Researcher: The target is the putative ABC transporter ATP-binding protein YxlF from Alphaproteobacteria.

Target sequence: MTISAMYAAPSDALIQRDHAPAISASNVSKRYGPVSALEGLTLDVHAGEVFGLLGPNGSGKTTFMRLLAGYLLPSAGRLMVAGHDVVGDSIAVRRHIGYVPEAAPLYRQMRVGEFLAFMARLRGVPERDVKGAVERIVDRLALSAVADKPTRALSKGYRQRTALAQALVHDPDILILDEPTNGLDPRQIIEMRQLIRSLAGRHTVLISSHILSEVEKTCDRVAVLLNGRLLGVRAMADTPDLEAWFLSLT

Starting minibinder: QESFFAAIWDALIEALRLFDERGVDESDVDLDVYINPDDNDAEIRFSTETHSITVSIKNGEVSVRISDPN

Backbone model:
């Protein structure tokens, strides 16, 4: 074998031998007394994709995202994220997940830079890496002008960027965005979509939406959720008319 | 430093799960954080109109206190 043959590009067959899902939910339920927020949800999300969770408000989307973030305990079933059980391995999994809830609370007393450093440490960034991680995300999301300001003093645009920055500062495998375009003007929606698409591959991105066109324009695959139940999952490439498919399930 | 922030993570997750058990939406929760990293001490207060959870981390030990309305 020659030196040139050793440097031949590896074949794609050697690269794609093992493909564990980034998110694996197995028969997941969540109950609040007599109310069932999720019933027997089984779902896989593939590494590197943008996955959309589509459904009306109250369908269970936020409940599922909070379960994935480890903020809630499931009533039944199992949740795996990046190969970790979210419930049993909460410490180990915290580095792998970034979460932006729909109404992301910013910690009022902290300045932006302090808040990002706190979140990086909280998510398990080693102390030696925290300063660099914060500097990189402040630059990436154009937060330099407000880095020394209290989070409570931020404009709406800066609050949104800070919420994204806290979810990304630790470089997670999986980013969970709850209604990321809700309340945005049309230009901000386009910018958010472009950002989400730019994160795919390096990150696995799960978004929720109740707006069909945002899912259609942004996501690789979509799941439809209604009354706490998963009604169907499809690749967007196989769904030339998302609205017709959605209506066929609901 | 890493074990200190891991303890804060566990405490935050435990507090959020306690609010969930009481039917409190996380969006209604105010958070106040006071950290002395030199002493590895922290106090974290989660507050709503009706409930408060205070998590204290002192000398590597975690304590959780819950206040409910009367």
């Amino acid at each position: 074998m020659t030196i040139s043959a050793m440097y031949a590009a590896p074949s794609d067959a050697l690269i794609q031998r093992d493909h564990a899902p980034a998110i694996s939910a197995s028969n997941v339920s969540k109950r609040y007394g007599p109310v069932s927020a999720l019933e027997g949800l089984t779902l896989d999300v593939h590494a590197g994709e943008v996955f959309g969770l589509l459904g009306p408000n109250g369908s269970g989307k936020t409940t599922f995202m909070r379960l994935l973030a480890g903020y809630l305990l499931p009533s039944a079933g199992r949740l795996m994220v990046a190969g970790h059980d979210v419930v049993g391995d909460s410490i180990a999994v915290r580095r792998h997940i970034g979460y932006v809830p729909e109404a992301a609370p910013l910690y009022r007393q902290m300045r932006v830079g302090e808040f990002l450093a706190f979140m990086a440490r909280l998510r398990g960034v080693p102390e030696r890496d925290v300063k660099g991680a914060v500097e990189r995300i402040v630059d990436r999301l154009a937060l330099s002008a407000v880095a020394d300001k209290p989070t409570r003093a931020l404009s709406k645009g800066y609050r949104q960027r800070t919420a994204l920055a806290q979810a990304l500062v630790h470089d997670p495998d999986i980013l969970i965005l709850d209604e990321p375009t809700n309340g945005l003007d049309p230009r901000q929606i386009i910018e958010m979509r472009q950002l989400i698409r730019s994160l795919a591959g390096r990150h696995t991105v799960l978004i929720s939406s109740h707006i069909l066109s945002e899912v259609e324009k942004t996501c690789d695959r979509v799941a439809v959720l209604l009354n706490g139940r998963l009604l169907g999952v499809r690749a967007m490439a196989d769904t030339p008319d998302l609205e017709a498919w959605f209506l066929s399930l609901t | 430093q890493e074990s200190f922030f891991a303890a804060i993570w566990d405490a935050l997750i435990e507090a959020l799960r306690l609010f969930d058990e009481r039917g409190v939406d996380e969006s209604d929760v105010d958070l106040d954080v006071y950290i002395n990293p030199d002493d590895n001490d922290a106090e974290i207060r989660f507050s709503t109109e009706t409930h408060s959870i205070t998590v204290s981390i002192k000398n590597g030990e975690v304590s959780v206190r819950i206040s409910d309305p009367n």

Modeller: All structures and binding changes here are computed, not measured, and reflect how a structure prediction model judges each variant's interface.

Researcher: What happens with D10E in the binder's first helix and E26L in the following loop?

Modeller: This candidate is predicted to bind more tightly and becomes the current lead. Glu10 rests against the target's Ile91, as Asp10 did. Leu26 gives up Glu26's salt bridge to target Arg66 and its contact with Tyr71, and lies against Arg66 instead. That salt bridge looks dispensable, though neither swap can take the credit alone.

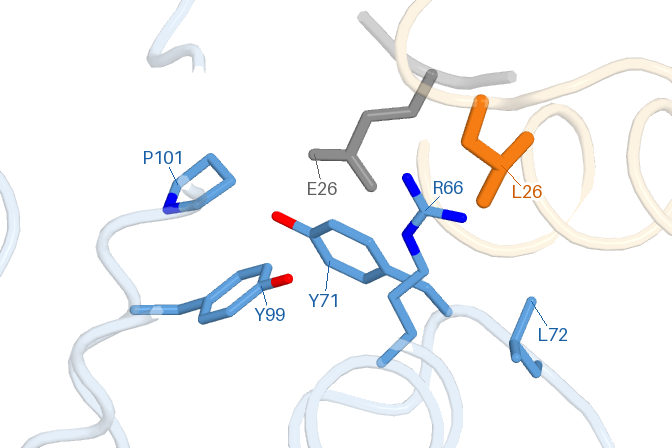
E26L near target Arg66, Tyr71 and Leu72, with the old side chain gray, the new one orange and target residues blue. Throughout, dashed lines are the polar contacts of just the one model drawn; a bond that most other predictions lack is treated as absent in the text.

Researcher: With both carried forward, what about E21D in the helix?

Modeller: Predicted binding is about the same, so the current lead stays. Glu21 only grazes the target's Leu73, and the shorter Asp21 makes no lasting contact. There seems to be little to lose here.

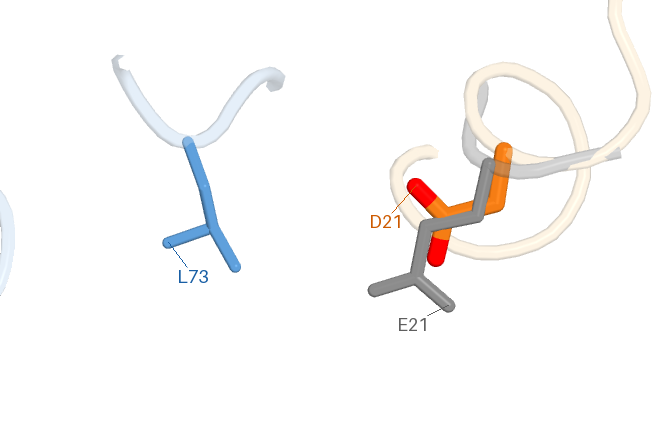
E21D beside target Leu73.

Researcher: And R17V in the helix with S27Q in the loop?

Modeller: The pair is predicted to bind more weakly and is dropped. The binder's Arg17 hydrogen-bonds to the backbone of target Gly70 and lies against Leu72 and Leu73. Short, nonpolar Val17 keeps only Leu73. Position 27 merely brushes the target with either side chain, so losing arginine's reach and hydrogen bond is the likelier cause.

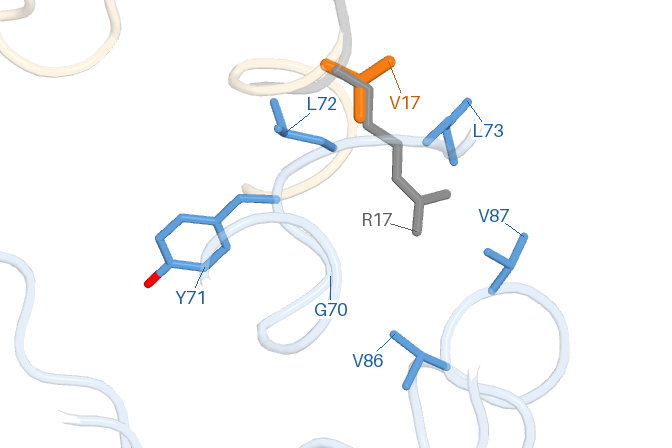
R17V near target Gly70, Tyr71, Leu72 and Leu73.

Researcher: How does F5K in the helix fare alongside Y34A in the first strand?

Modeller: It is predicted to bind far more weakly, and no reliable bound arrangement emerges. In the current lead, Phe5 nestles against the target's Phe118, Arg121 and Leu122, while Tyr34 just skims Gln109. Lysine would bring a positive charge to a largely greasy patch beside an arginine. That is a plausible cause, but the swaps aren't separated here.

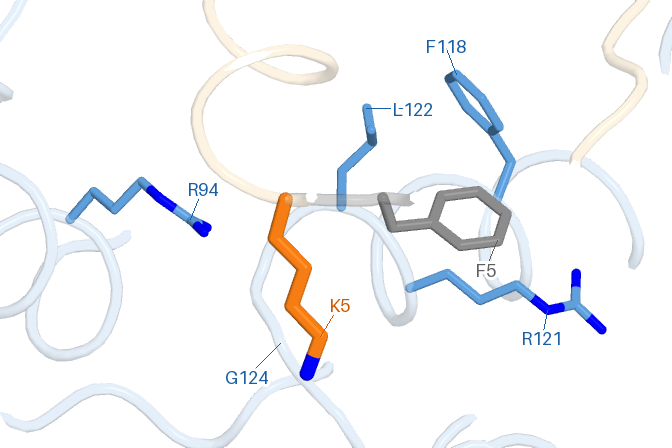
F5K near target Phe118, Arg121 and Leu122.

Researcher: What if the helix takes two methionines, L12M and R17M?

Modeller: The model expects weaker binding. Met12 meets the target's Leu122 just as Leu12 does. Met17 touches target Tyr71 and Leu73, but loses Leu72 and the hydrogen bond to Gly70. The binder's Trp9 also loses its bond to the backbone of target Ser90. Both replacements for Arg17 lack a side-chain donor, which suggests its hydrogen bond matters, although each comes with a second swap.

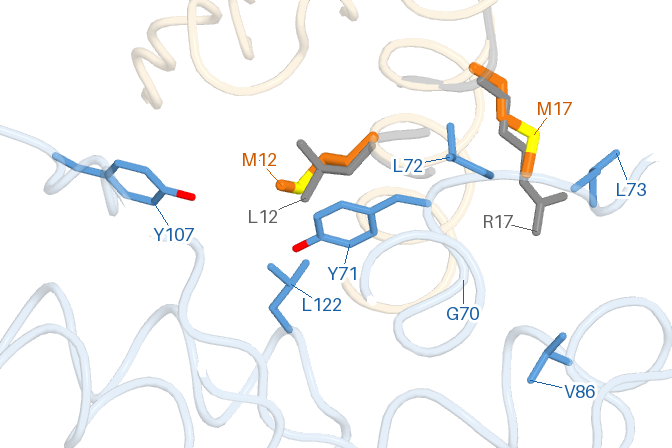
R17M and L12M near target Gly70, Tyr71, Leu73 and Leu122.

Researcher: Take D20E in the helix together with V33A in the first strand.

Modeller: That candidate is predicted to bind much more weakly. Glu20 retains Asp20's salt bridge to the target's Lys30 and its contacts with Tyr32 and Leu72, but loses the hydrogen bond to Tyr32. Val33 touches target Tyr107 and Phe118, whereas the smaller Ala33 no longer reaches Phe118. Either swap could contribute.

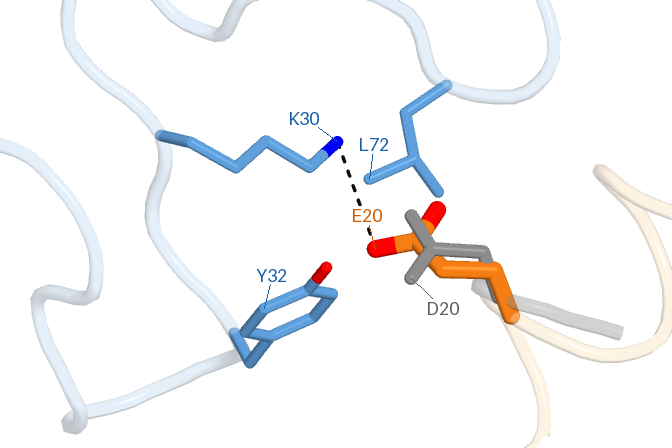
D20E near target Lys30, Tyr32 and Leu72.

Researcher: What does D20E do by itself?

Modeller: It is predicted to bind more weakly, though less severely than the pair, which implies V33A adds to that loss. Glu20 still lies against the target's Tyr32 and Leu72, but lacks the hydrogen bond to Tyr32 and switches its salt bridge from Lys30 to Arg66. A longer acid may sit awkwardly here even when it finds a partner.

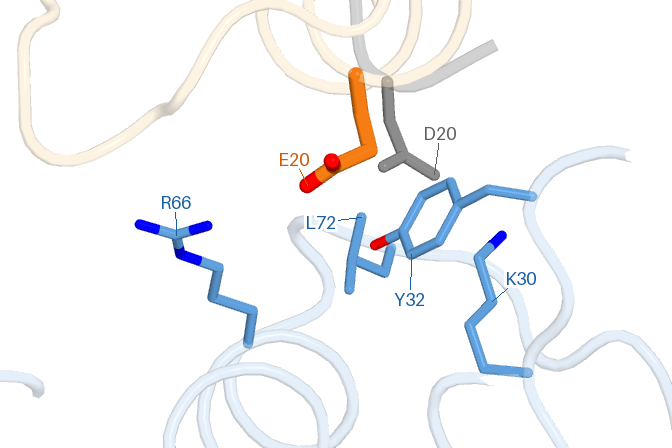
D20E among target Lys30, Tyr32, Arg66 and Leu72.

Researcher: How about A6S and L16W, both in the helix?

Modeller: Computed binding is essentially unchanged, and neither is kept. Ser6, like Ala6, only brushes the target's Ile91 and Arg94. Trp16 leans on target Tyr71 as Leu16 does, so the large ring appears to fit without finding any new partner.

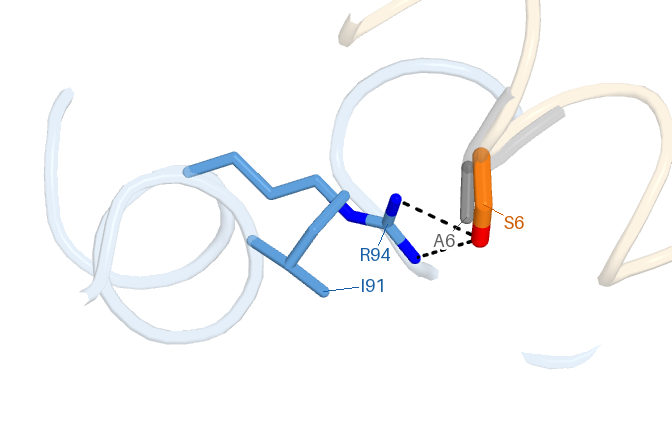
A6S beside target Ile91 and Arg94.

Researcher: And F5W?

Modeller: The prediction comes out about level with the current lead, which stays. Trp5 keeps Phe5's contacts with the target's Phe118 and Arg121 but loses Leu122, while the binder's Ala6 settles against target Ile91. Another large aromatic ring seems to serve about as well.

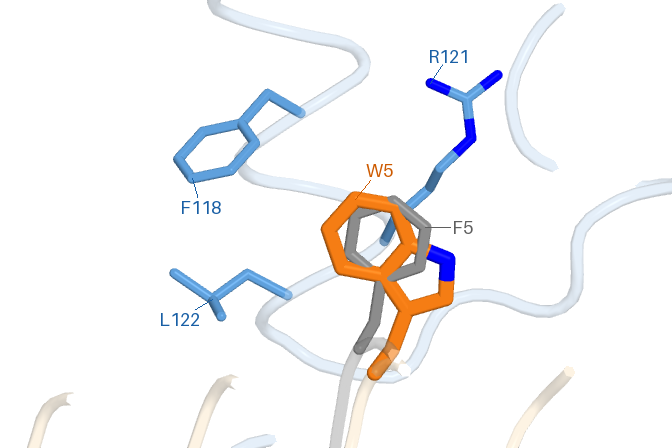
F5W near target Phe118, Arg121 and Leu122.

Researcher: What comes of L31I in the first strand with S67E in the fourth?

Modeller: This candidate is predicted to bind more tightly and takes over as the current lead. Ile31 sits against the target's Tyr107, as Leu31 did, and the binder's Leu26 gains contact with target Tyr71. Position 67 has no lasting contact before or after. Isoleucine's branching near the backbone suits a strand and might steady this edge, but the swaps' separate effects are unknown.

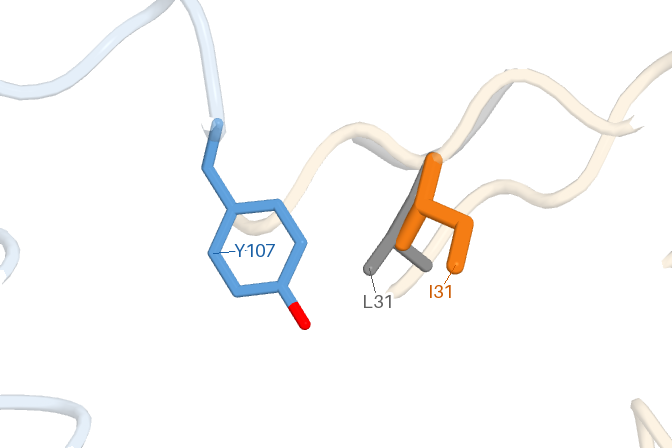
L31I beside target Tyr107.

Researcher: On that background, what does N59D do in a binder loop?

Modeller: It leaves predicted binding much as it is, and isn't adopted. Neither Asn59 nor Asp59 stays in touch with the target, so the added charge probably has nothing there to act on.

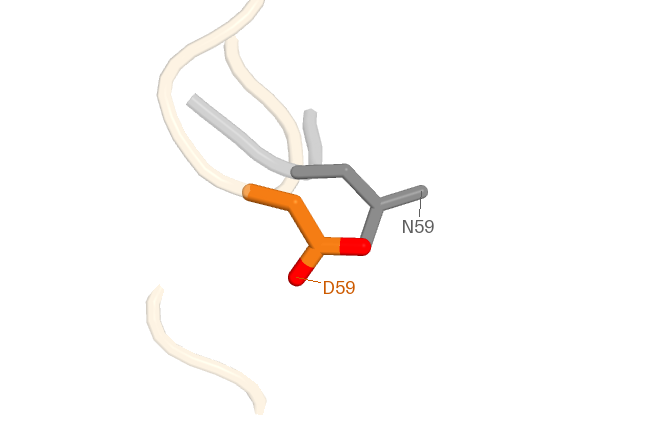
N59D, with no target residue close enough to be drawn.

Researcher: And Y34S in the first strand?

Modeller: Again the model sees little difference, and the current lead stands. Tyr34 now rests on the target's Gln109, and Ser34 lets that contact go. Since the ring seems expendable, F5K becomes the stronger suspect in the earlier pairing with Y34A.

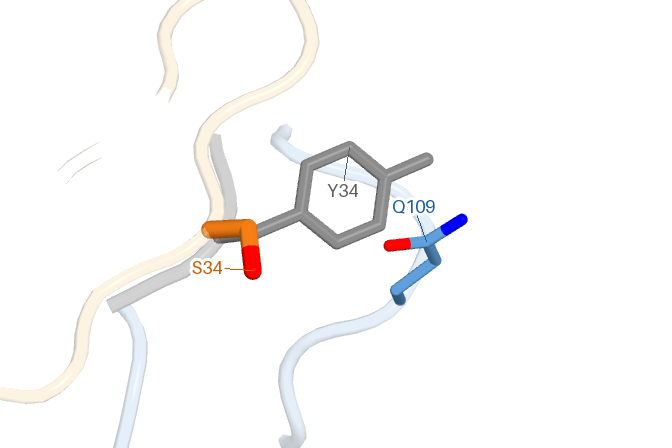
Y34S beside target Gln109.

Researcher: What about F5H?

Modeller: It is predicted to bind more weakly. His5 touches the target's Phe118 and Arg121 but loses Leu122. Tryptophan does the same with no net cost, so the contacts alone don't explain the difference. Histidine's smaller, more polar ring probably covers this hydrophobic patch less well.

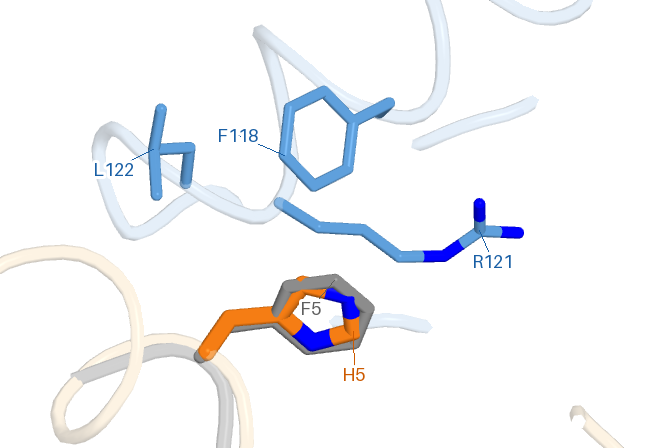
F5H near target Phe118, Arg121 and Leu122.

Researcher: One helical turn along, what does W9R do?

Modeller: The candidate is predicted to bind far more weakly, and the model can't place it on the target with confidence. Trp9 fits among the target's Ile91, Arg94, Leu122 and Arg123, and hydrogen-bonds to Ser90, including its backbone. Arginine would remove that broad ring and put a positive charge near the target's arginines, both likely penalties.

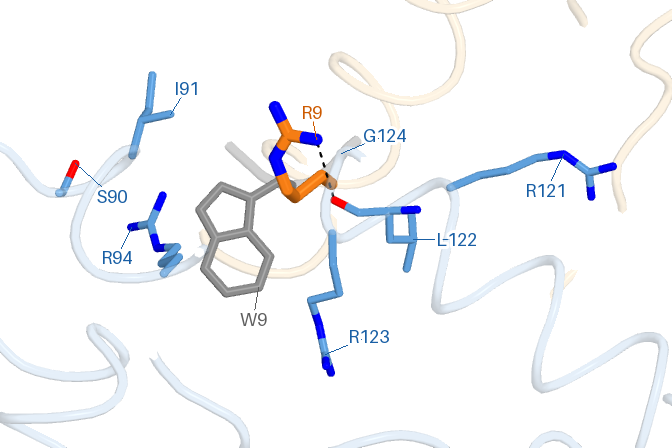
W9R among target Ser90, Ile91, Arg94, Leu122 and Arg123.

Researcher: How does I31F go in the first strand?

Modeller: Weaker binding is predicted, so Ile31 stays. Phe31 contacts the target's Pro105 in place of Tyr107, and the binder's Leu26 loses target Tyr71. The ring may be too bulky to sit where leucine and isoleucine do, disturbing the neighbouring loop.

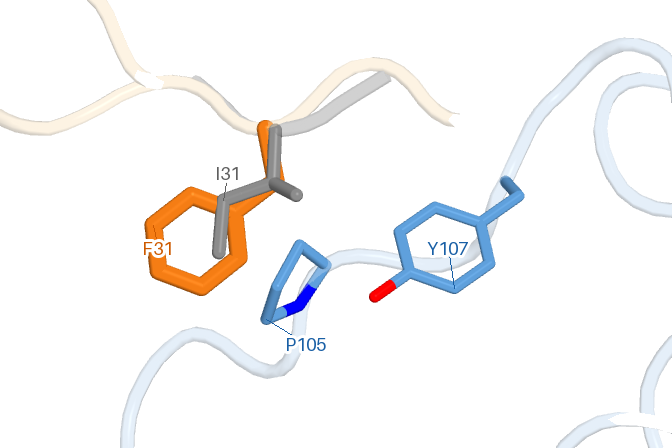
I31F near target Pro105 and Tyr107.

Researcher: And D20L in the helix?

Modeller: It is predicted to bind more tightly and becomes the current lead. Leu20 abandons Asp20's salt bridge to the target's Lys30 and hydrogen bond to Tyr32, and tucks against Arg66, Tyr71 and Leu72. The binder's Val29 gains contact with target Pro105 and a backbone hydrogen bond with Leu106, and its Ala6 meets target Ile91. In exchange, Trp9 loses its bonds to target Ser90, and Arg17 its contact with target Leu72. Nonpolar packing at position 20 apparently outweighs the polar bonds surrendered, perhaps by letting the binder seat itself differently.

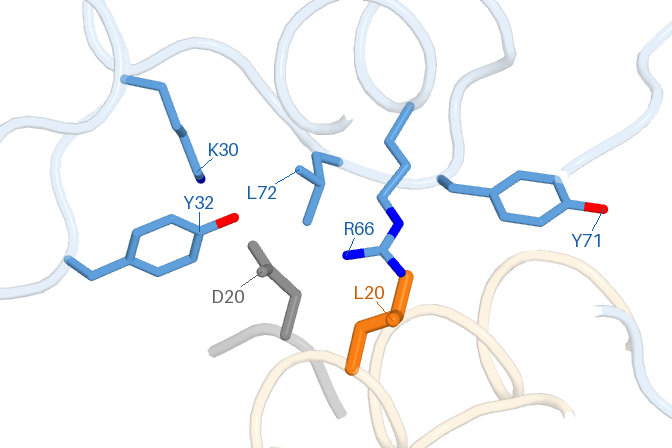
D20L among target Lys30, Tyr32, Arg66, Tyr71 and Leu72.

Researcher: Which design comes out best overall?

Modeller: That one, carrying D10E, D20L, E26L, L31I and S67E. It is predicted to bind far more tightly than the start, with a confidently modelled interface.

Final sequence: QESFFAAIWEALIEALRLFLERGVDLSDVDIDVYINPDDNDAEIRFSTETHSITVSIKNGEVSVRIEDPN

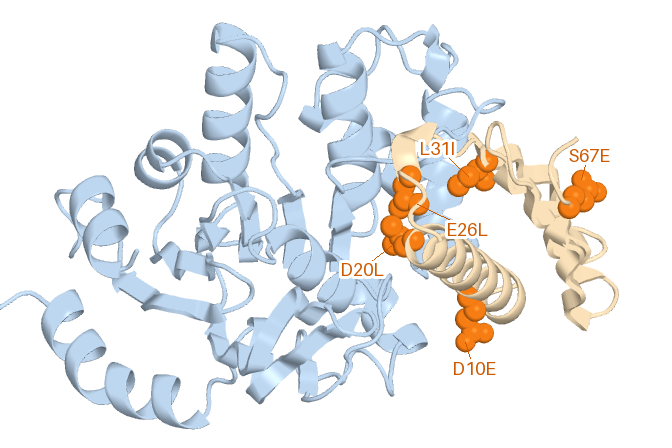
The final complex, with the target pale blue, the binder pale orange and side chains that differ from the start as orange spheres.

Researcher: So what does this target want from a binder?

Modeller: The predictions favor large aromatic side chains early in the binder's helix. Position 5 takes phenylalanine or tryptophan against the target's Phe118 and Arg121, and Trp9 lies against target Arg94, Leu122 and Arg123, apparently valued more for its ring than its hydrogen bonds. Further along, they favor nonpolar Ile13, Leu16, Leu20 and Leu26 around target Tyr71, with Arg17 reaching the backbone of target Gly70.

On the binder's strand, they favor medium-sized, branched hydrophobic residues: Ile31 against target Tyr107, and Val33 against target Tyr107, Met110 and Phe118. Backbone hydrogen bonds from Val29 and Ile31 tie this edge to the target's Leu106 and Arg108. The binder's Asp30 and Asp32 form salt bridges with that arginine, though neither is varied here.

The predictions argue against small polar rings or positive charge at binder position 5, arginine at 9, an acid at 20 and a bulky ring at 31, and probably against replacing Arg17 or shrinking Val33. The swaps at 21 and 59, and serine at 34, make little computed difference.